# How an antibody Fv meets ribosomal protein uL13, one change at a time

The target is the large ribosomal subunit protein uL13 from the Parcubacteria group.

Target sequence: MQRSLVVETHTFDASREPLGRLATKVAVLLMGKHRPSFQRHQKQPVRVVVTRSDAVMLTGRKEQQKMYRRHSGYVGHLKEFTADWMREHDSRVMIREAVSGMLPKNRLRKQLMKQLEIHKGDAK

Starting antibody Fv, VH then VL, each chain numbered sequentially: VH: QVQLVQSGAEVKKPGASVKVSCKASGYTFLFSDMHWVRQAPGQGLEWMGEIDALREITNYNEKFNTRVTMTRDTSTSTVYMELSSLRSEDTAVYYCVLVPTEVTTKAEDYWGQGTTVTVSS VL: DIQLTQSPSFLSASVGDRVTITCSASTSLKYIEWYQQKPGKAPKLLIYTTDRLASGVPSRFSGSGSGTEFTLTISSLQPEDFATYYCHQRFSRPKTFGQGTKLEIK

Every structure and binding effect described here was computed; nothing was measured.

## VH CDR3 along the target's strand

The first candidate carried two changes in VH CDR3, p.Thr101His and p.Val103Ser. In the starting design, the first incumbent, Thr101 packed against the target's Phe12, Glu17 and Lys25. Val103 packed on target Phe12 and Asp13, while its backbone hydrogen-bonded to the backbone of Thr11.

The candidate was a poorer predicted binder, so the incumbent stayed. His101 kept only Phe12, and Ser103 held the backbone bond but lost its side-chain packing. VH Glu102 also stopped packing on Phe12. A likely contributor is that serine is smaller and more polar than valine, and so covers less of the target's surface.

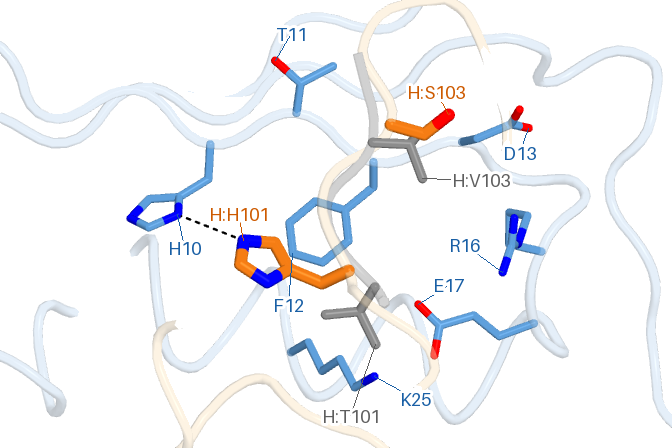
VH p.Thr101His and p.Val103Ser beside target residues Thr11, Phe12 and Asp13, with the old side chains in gray, the new ones in orange and the target in blue. Only one of the repeated predictions is pictured each time, with dashes for its possible hydrogen bonds; a bond that most other predictions lack is treated as absent in the text.

## VL CDR1 and CDR3 over the target's loops

Next came two VL changes, p.Glu33Tyr in CDR1 and p.Phe91Val in CDR3. Glu33 had no steady contact with the target. Phe91 packed on target Glu17, Pro18 and Met57.

This pair was predicted to be damaging and was dropped. Tyr33 only grazed target Ser15, and Val91 reached nothing steadily. Across the interface, VH Asp109 lost its salt bridge with target Arg16 and VH Glu108 its backbone hydrogen bond to the same residue, though VH Thr101 gained a hydrogen bond to Lys25. Valine is much smaller than phenylalanine and not aromatic, which probably explains the empty space at position 91.

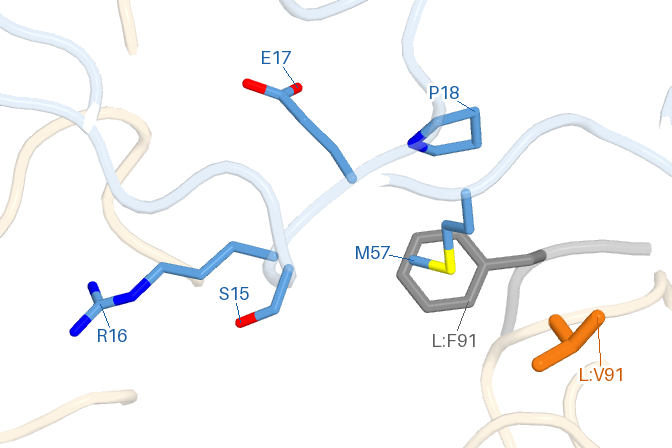
VL p.Phe91Val, with target residues Glu17, Pro18 and Met57 nearby.

Position 91 was changed again in the following candidate, which combined VL p.Phe91Arg with VL p.Lys30Arg. Phe91 had the packing just described. Lys30, in CDR1, packed on target Met57 and formed a salt bridge with Asp84, but sat near the like-charged Arg87.

The pair was predicted to be advantageous and became the new incumbent. Arg91 still packed on Met57, and its side chain now hydrogen-bonded to the backbone of target Ser15 and Ala55. Arg30 gave up the Asp84 salt bridge, hydrogen-bonded to the backbone of Asp54 and packed on Arg87, despite the matching charge. Arginine is long and rich in hydrogen-bonding groups, which may suit loops with exposed backbone. The two changes were not separated, so neither can claim the gain.

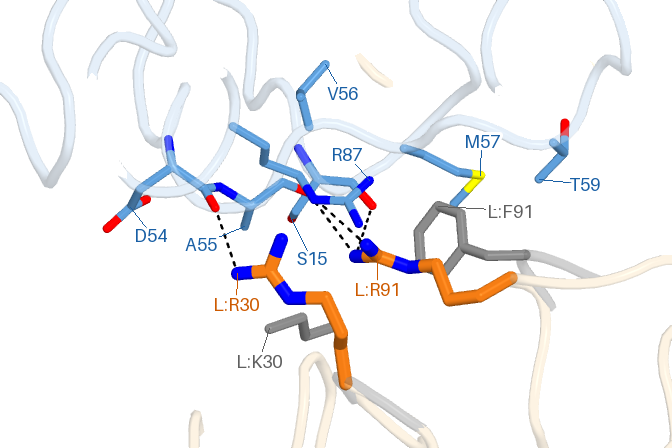
VL p.Phe91Arg and p.Lys30Arg near target residues Ser15, Asp54, Ala55 and Met57, with the old binder laid onto the new pose.

## VH CDR2 against the basic helix

The next candidate paired VH p.Glu50Gln with VL p.Arg52Asn, both in CDR2 loops. Glu50 packed on target Arg21 and formed a salt bridge with it. VL Arg52 bridged to target Asp122 while packing on the target's own, like-charged Arg52.

The predicted loss was large, and the incumbent was kept. Gln50 had only slight contact with Arg21, and Asn52 only slight contact with the target's Arg52. Further off, VL Arg93 lost its contacts with Thr59. Both changes swapped a charged side chain for a neutral one and ended a salt bridge, a plausible cause, although the pair cannot show which loss mattered more.

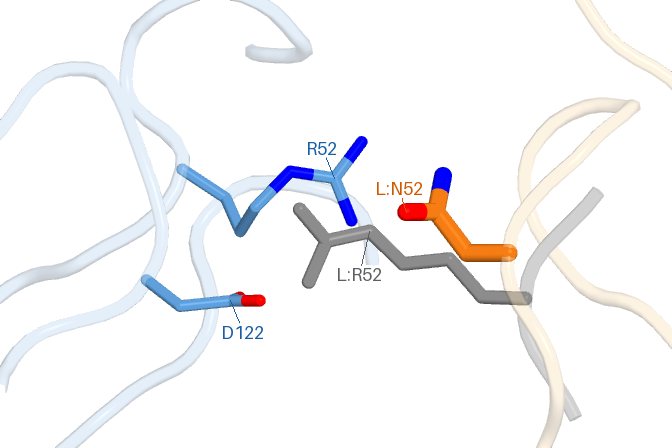
VL p.Arg52Asn, facing the target's Arg52 and Asp122.

Glu50 was then reversed in charge: VH p.Glu50Arg was tried with VH p.Leu54His. Glu50 still held target Arg21 in the incumbent, and Leu54 packed on target Thr24.

This was again a poorer predicted binder, and it was set aside. Arg50 packed on Arg21 but now faced it with the same charge, and His54 had no steady contact. VH Asp33 also lost its salt bridge with target Lys25. Repulsion between two arginines is the simplest explanation, with the lost Leu54 packing as a possible second cost.

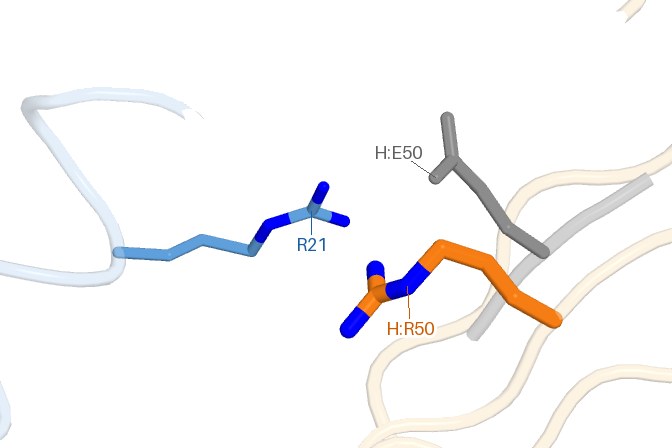
VH p.Glu50Arg opposite target Arg21.

Leu54 changed once more in a candidate with VH p.Leu54Asp and VH p.Arg55Lys. Leu54 packed on target Thr24, which Arg55 touched only lightly.

An acid near this basic helix might sound appealing, yet the pair was predicted to be damaging and the incumbent held. Asp54 only brushed Thr24, and Lys55 made no steady contact. VH Asp33 gained a salt bridge with Arg21, while VH Glu50 stopped packing there. Aspartate is shorter and more polar than leucine, so it probably could not replace the lost packing.

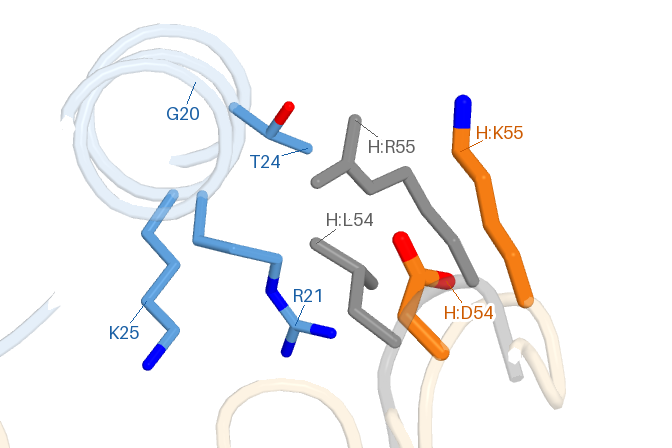
VH p.Leu54Asp and p.Arg55Lys, alongside target residues Arg21, Thr24 and Lys25.

## VL CDR2 and its VH partners

The next candidate joined VH p.Asp109Glu, in CDR3, to VL p.Thr49Gly, in CDR2. Asp109 made a salt bridge with target Arg16. Thr49 hydrogen-bonded to target Arg52 and packed on it.

It was a far poorer predicted binder, and was not carried forward. Neither new residue kept a steady contact. VH Asp33 gained a salt bridge with Arg21, but VH Glu50 and Asp52 stopped packing on that arginine. Glycine has no side chain with which to replace threonine's contacts. At 109, the acidic charge was preserved but the salt bridge was not, so charge alone was apparently insufficient.

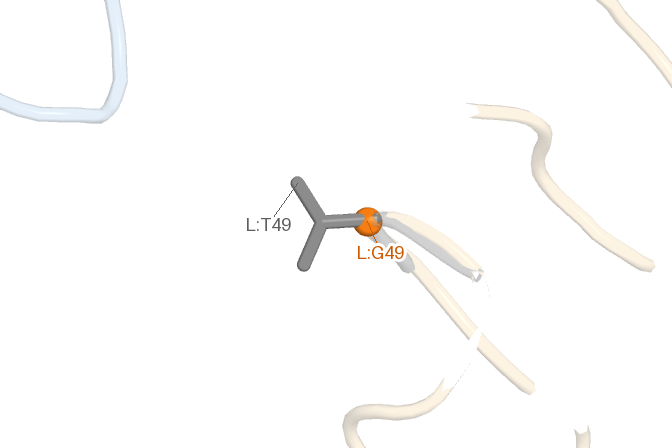
VL p.Thr49Gly with the old binder laid onto the new pose; no target residue lies close enough to be drawn.

VL p.Thr49Gly returned with a different partner, VH p.Asp52Phe in CDR2. Thr49 had the same contacts with target Arg52 as before, and Asp52 packed on target Arg21.

Once more the change was predicted to be strongly damaging, and the incumbent remained. Phe52 still packed on Arg21, and VH Leu54 gained packing on Val28. Gly49, however, was again without steady contact, and VH Asp109 lost its salt bridge with Arg16. Replacing an acid with a neutral ring beside a basic residue may have contributed, but Thr49Gly is an equally good suspect.

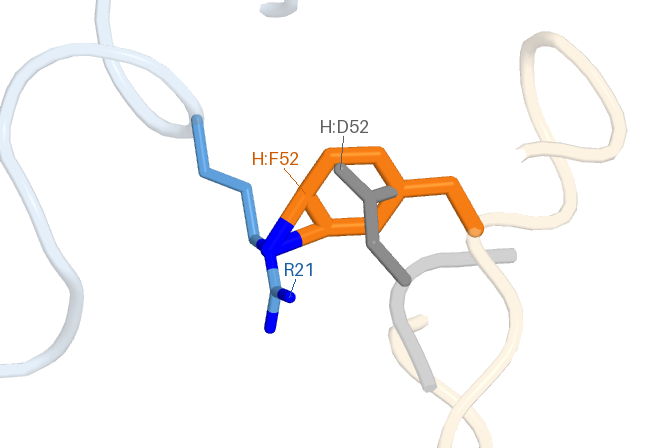
VH p.Asp52Phe next to target Arg21.

## VL Tyr31, Tyr48 and the surrounding edge

Two VL tyrosines changed next: p.Tyr31Trp in CDR1 and p.Tyr48Met in the framework. Tyr31 packed on target Ala55. Tyr48 had slight contact with target Asp13, Ser15 and Arg52.

The candidate was predicted to bind less well, so both tyrosines stayed. That is surprising locally: Trp31 packed on Ala55 and Arg87, Met48 packed on Arg16, and VL Arg52 gained a salt bridge with Asp13. Against this, VH Ala107 lost its packing on Arg16 and VL Thr49 its packing on the target's Arg52. The contacts do not settle why the balance was unfavorable.

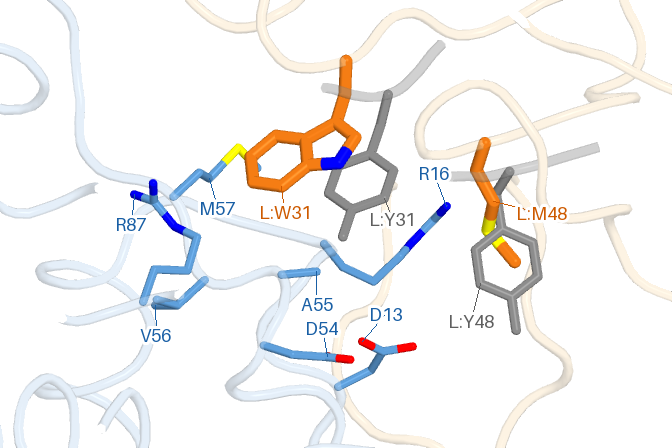
VL p.Tyr31Trp and p.Tyr48Met, among target residues Asp13, Arg16, Ala55 and Arg87.

Two VL arginines were then reduced together, p.Arg52Ala in CDR2 and p.Arg93Lys in CDR3. Arg52 bridged to target Asp122 and packed on the target's Arg52. Arg93 packed on and hydrogen-bonded to target Thr59, close to the like-charged Arg21.

This pair was predicted to be tolerated, with about the same result as the incumbent, which was retained. Ala52 made no steady contact, and Lys93 had only slight contact with Thr59. Possibly the lost contacts were offset by relief from nearby like charges, since both arginines sat close to a target arginine.

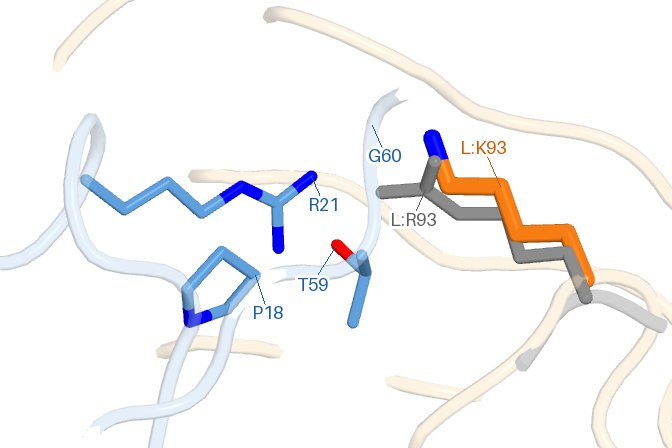
VL p.Arg93Lys near target residues Arg21 and Thr59.

Tyr48 was revisited as VL p.Tyr48Phe, along with VH p.Ile57Leu in CDR2. Tyr48 had its slight contacts with Asp13, Ser15 and Arg52, and Ile57 barely reached target Arg21.

The outcome was a poorer predicted binder, and the incumbent stood. Leu57 touched Arg21 as lightly as before, while Phe48 kept only a slight contact with Asp13. Elsewhere VH Val103 packed more widely, but VH Asp52 lost its packing on Arg21 and VH Glu108 its backbone hydrogen bond to Arg16. Phenylalanine lacks tyrosine's polar hydroxyl, which may matter in this polar setting.

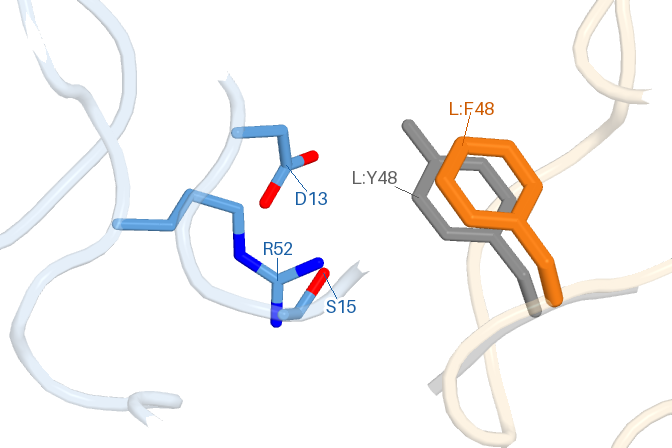
VL p.Tyr48Phe, with target residues Asp13, Ser15 and Arg52.

Both tyrosines changed again in VL p.Tyr31Asn with VL p.Tyr48His. Their starting contacts were those already described: packing on Ala55 for Tyr31, and light touches for Tyr48.

The pair was predicted to be severely damaging and was discarded. Neither Asn31 nor His48 had steady contact. VL Thr49 lost its hold on the target's Arg52, and VH Pro100 its backbone hydrogen bond to Arg16. Asparagine is smaller than tyrosine and lacks its aromatic ring, a likely reason for the lost packing on Ala55.

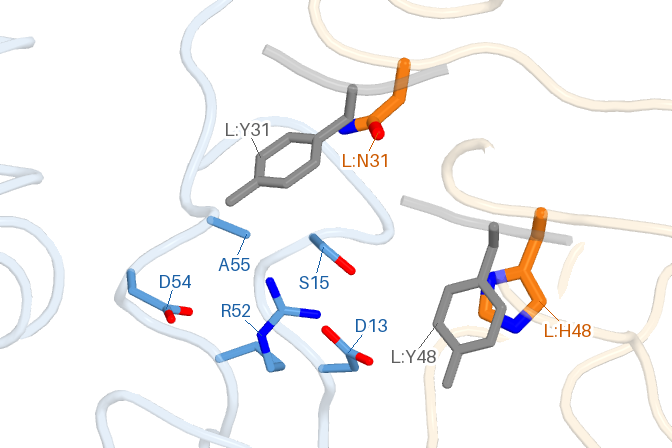
VL p.Tyr31Asn and p.Tyr48His, near target residues Asp13, Ser15, Arg52 and Ala55.

## Back to VH CDR3, and both CDR2 loops

The next candidate carried VH p.Glu102Arg and VH p.Ala107Gly. Glu102 hydrogen-bonded to target His10 and packed on His10 and Phe12. Ala107 packed on target Arg16.

The predicted penalty was large, and neither change was kept. Arg102 still hydrogen-bonded to His10 and packed on Phe12, while VH Val103 gained packing on Thr11 and Phe12. Gly107 only skimmed Arg16. Since most contacts survived, the contact pattern explains little; swapping an acid for a base beside a histidine, which can itself carry positive charge, is one possible cause.

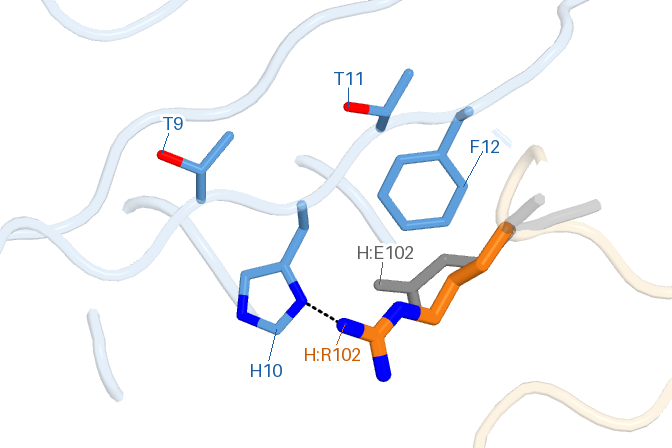
VH p.Glu102Arg near target residues His10, Thr11 and Phe12.

Two residues near target Arg16 followed: VH p.Pro100Ala and VL p.Arg90Ser, both in CDR3. The backbone of Pro100 hydrogen-bonded to Arg16. VL Arg90 packed on target Met57 but sat close to Arg16, with the same charge.

The pair was a better predicted binder and became the incumbent. Ala100 had only slight contact with Arg16, and Ser90 only slight contact with Met57 and Thr59, but VH Val99 now packed on Arg16. Removing a positive charge from beside Arg16 plausibly helped, though the share owed to Pro100Ala is unknown.

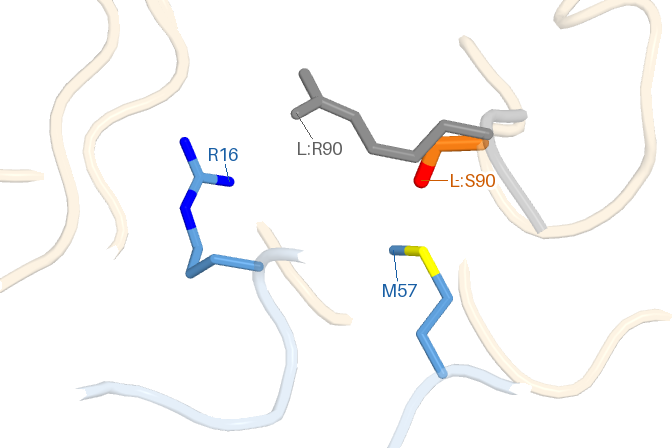
VL p.Arg90Ser beside target residues Arg16 and Met57.

VH p.Val103Ile was then tried with VL p.Leu29Val in CDR1. Val103 packed on target Asp13 and kept its backbone bond with Thr11. Leu29 had no steady contact.

The result was predicted to be neutral, and the incumbent was not replaced. Ile103 kept the backbone bond and packed on Thr11 as well as Asp13; Val29 remained out of contact. VH Thr101 lost a hydrogen bond to Lys25, while VL Arg30 gained one to the backbone of Asp54. Isoleucine is another greasy, branched side chain, which may be why it was accepted.

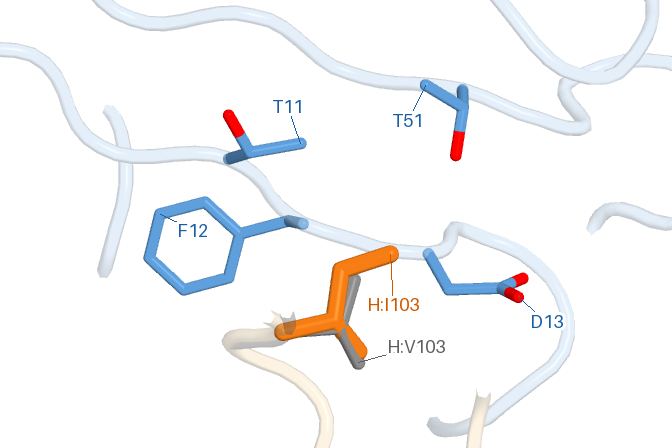
VH p.Val103Ile near target residues Thr11 and Asp13.

The last candidate combined VH p.Leu54Thr with VL p.Arg52Gln. Leu54 packed on target Thr24; VL Arg52 bridged to Asp122 and packed on the target's Arg52.

It was predicted to be a poorer binder, leaving the incumbent in place. Thr54 had no steady contact, Gln52 had only a slight one, and VH Val99 lost its packing on Arg16. Threonine is smaller and more polar than leucine, which fits the lost packing at 54.

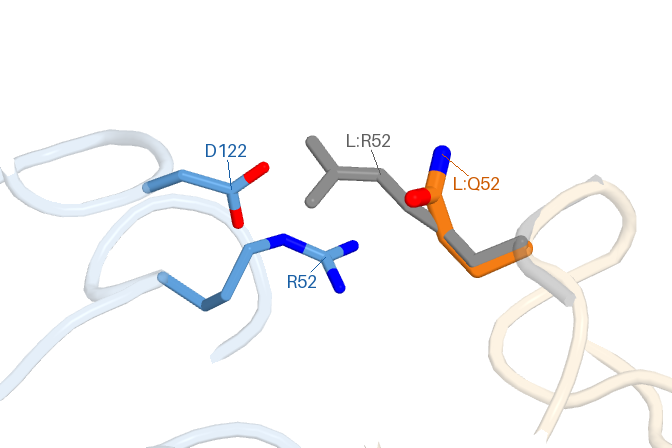
VL p.Arg52Gln, facing the target's Arg52 and Asp122.

The best design overall therefore carried VL p.Lys30Arg, p.Phe91Arg and p.Arg90Ser with VH p.Pro100Ala. It was predicted to bind far better than the starting design.

Final design, VH then VL: VH: QVQLVQSGAEVKKPGASVKVSCKASGYTFLFSDMHWVRQAPGQGLEWMGEIDALREITNYNEKFNTRVTMTRDTSTSTVYMELSSLRSEDTAVYYCVLVATEVTTKAEDYWGQGTTVTVSS VL: DIQLTQSPSFLSASVGDRVTITCSASTSLRYIEWYQQKPGKAPKLLIYTTDRLASGVPSRFSGSGSGTEFTLTISSLQPEDFATYYCHQSRSRPKTFGQGTKLEIK

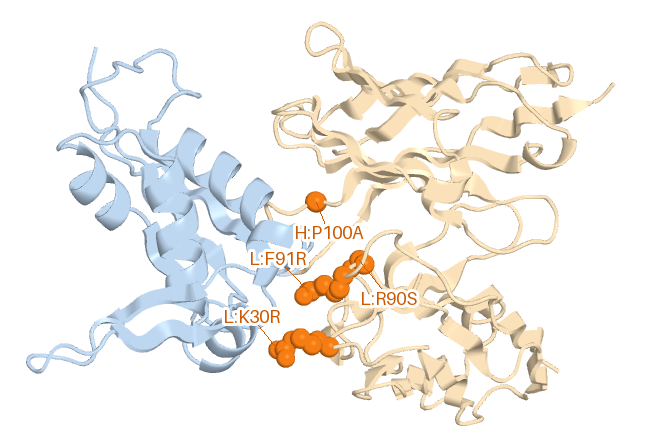
The whole final complex, with the target in pale blue, the binder in pale orange and the side chains that differ from the start as orange spheres.

## What this target wants from a binder

The predictions favor acidic VH side chains against the target's basic residues. Glu50 should stay acidic: both the neutral and the basic replacement lost its salt bridge with Arg21 in poorer candidates. Asp52, Glu102 and Asp109 also look worth keeping, though each was tested only once and alongside another change. Asp109Glu suggests that fit matters as well as charge.

VH Leu54 appears to need a greasy side chain to pack on Thr24; histidine, aspartate and threonine all lost that contact in poorer candidates. VH Val103 seems to want an aliphatic residue, since isoleucine was tolerated while serine appeared in a losing pair.

On VL, the predictions favor arginine at 30 and 91, where it can reach loop backbone, and a small neutral residue at 90, away from the charge of Arg16. These gains came in pairs, so the individual credit is uncertain. Thr49 is best left alone, as glycine featured in two large predicted losses. Tyr31 and Tyr48 also look best kept, since every tested replacement came in a poorer candidate. VL Arg52 seems more negotiable: alanine was tolerated alongside Arg93Lys, and its two losing replacements each came with a VH CDR2 change.

The main things to avoid are positive charge facing Arg21 or Arg16, polar substitutes for Leu54, and the loss of the small contacts made by VL Thr49.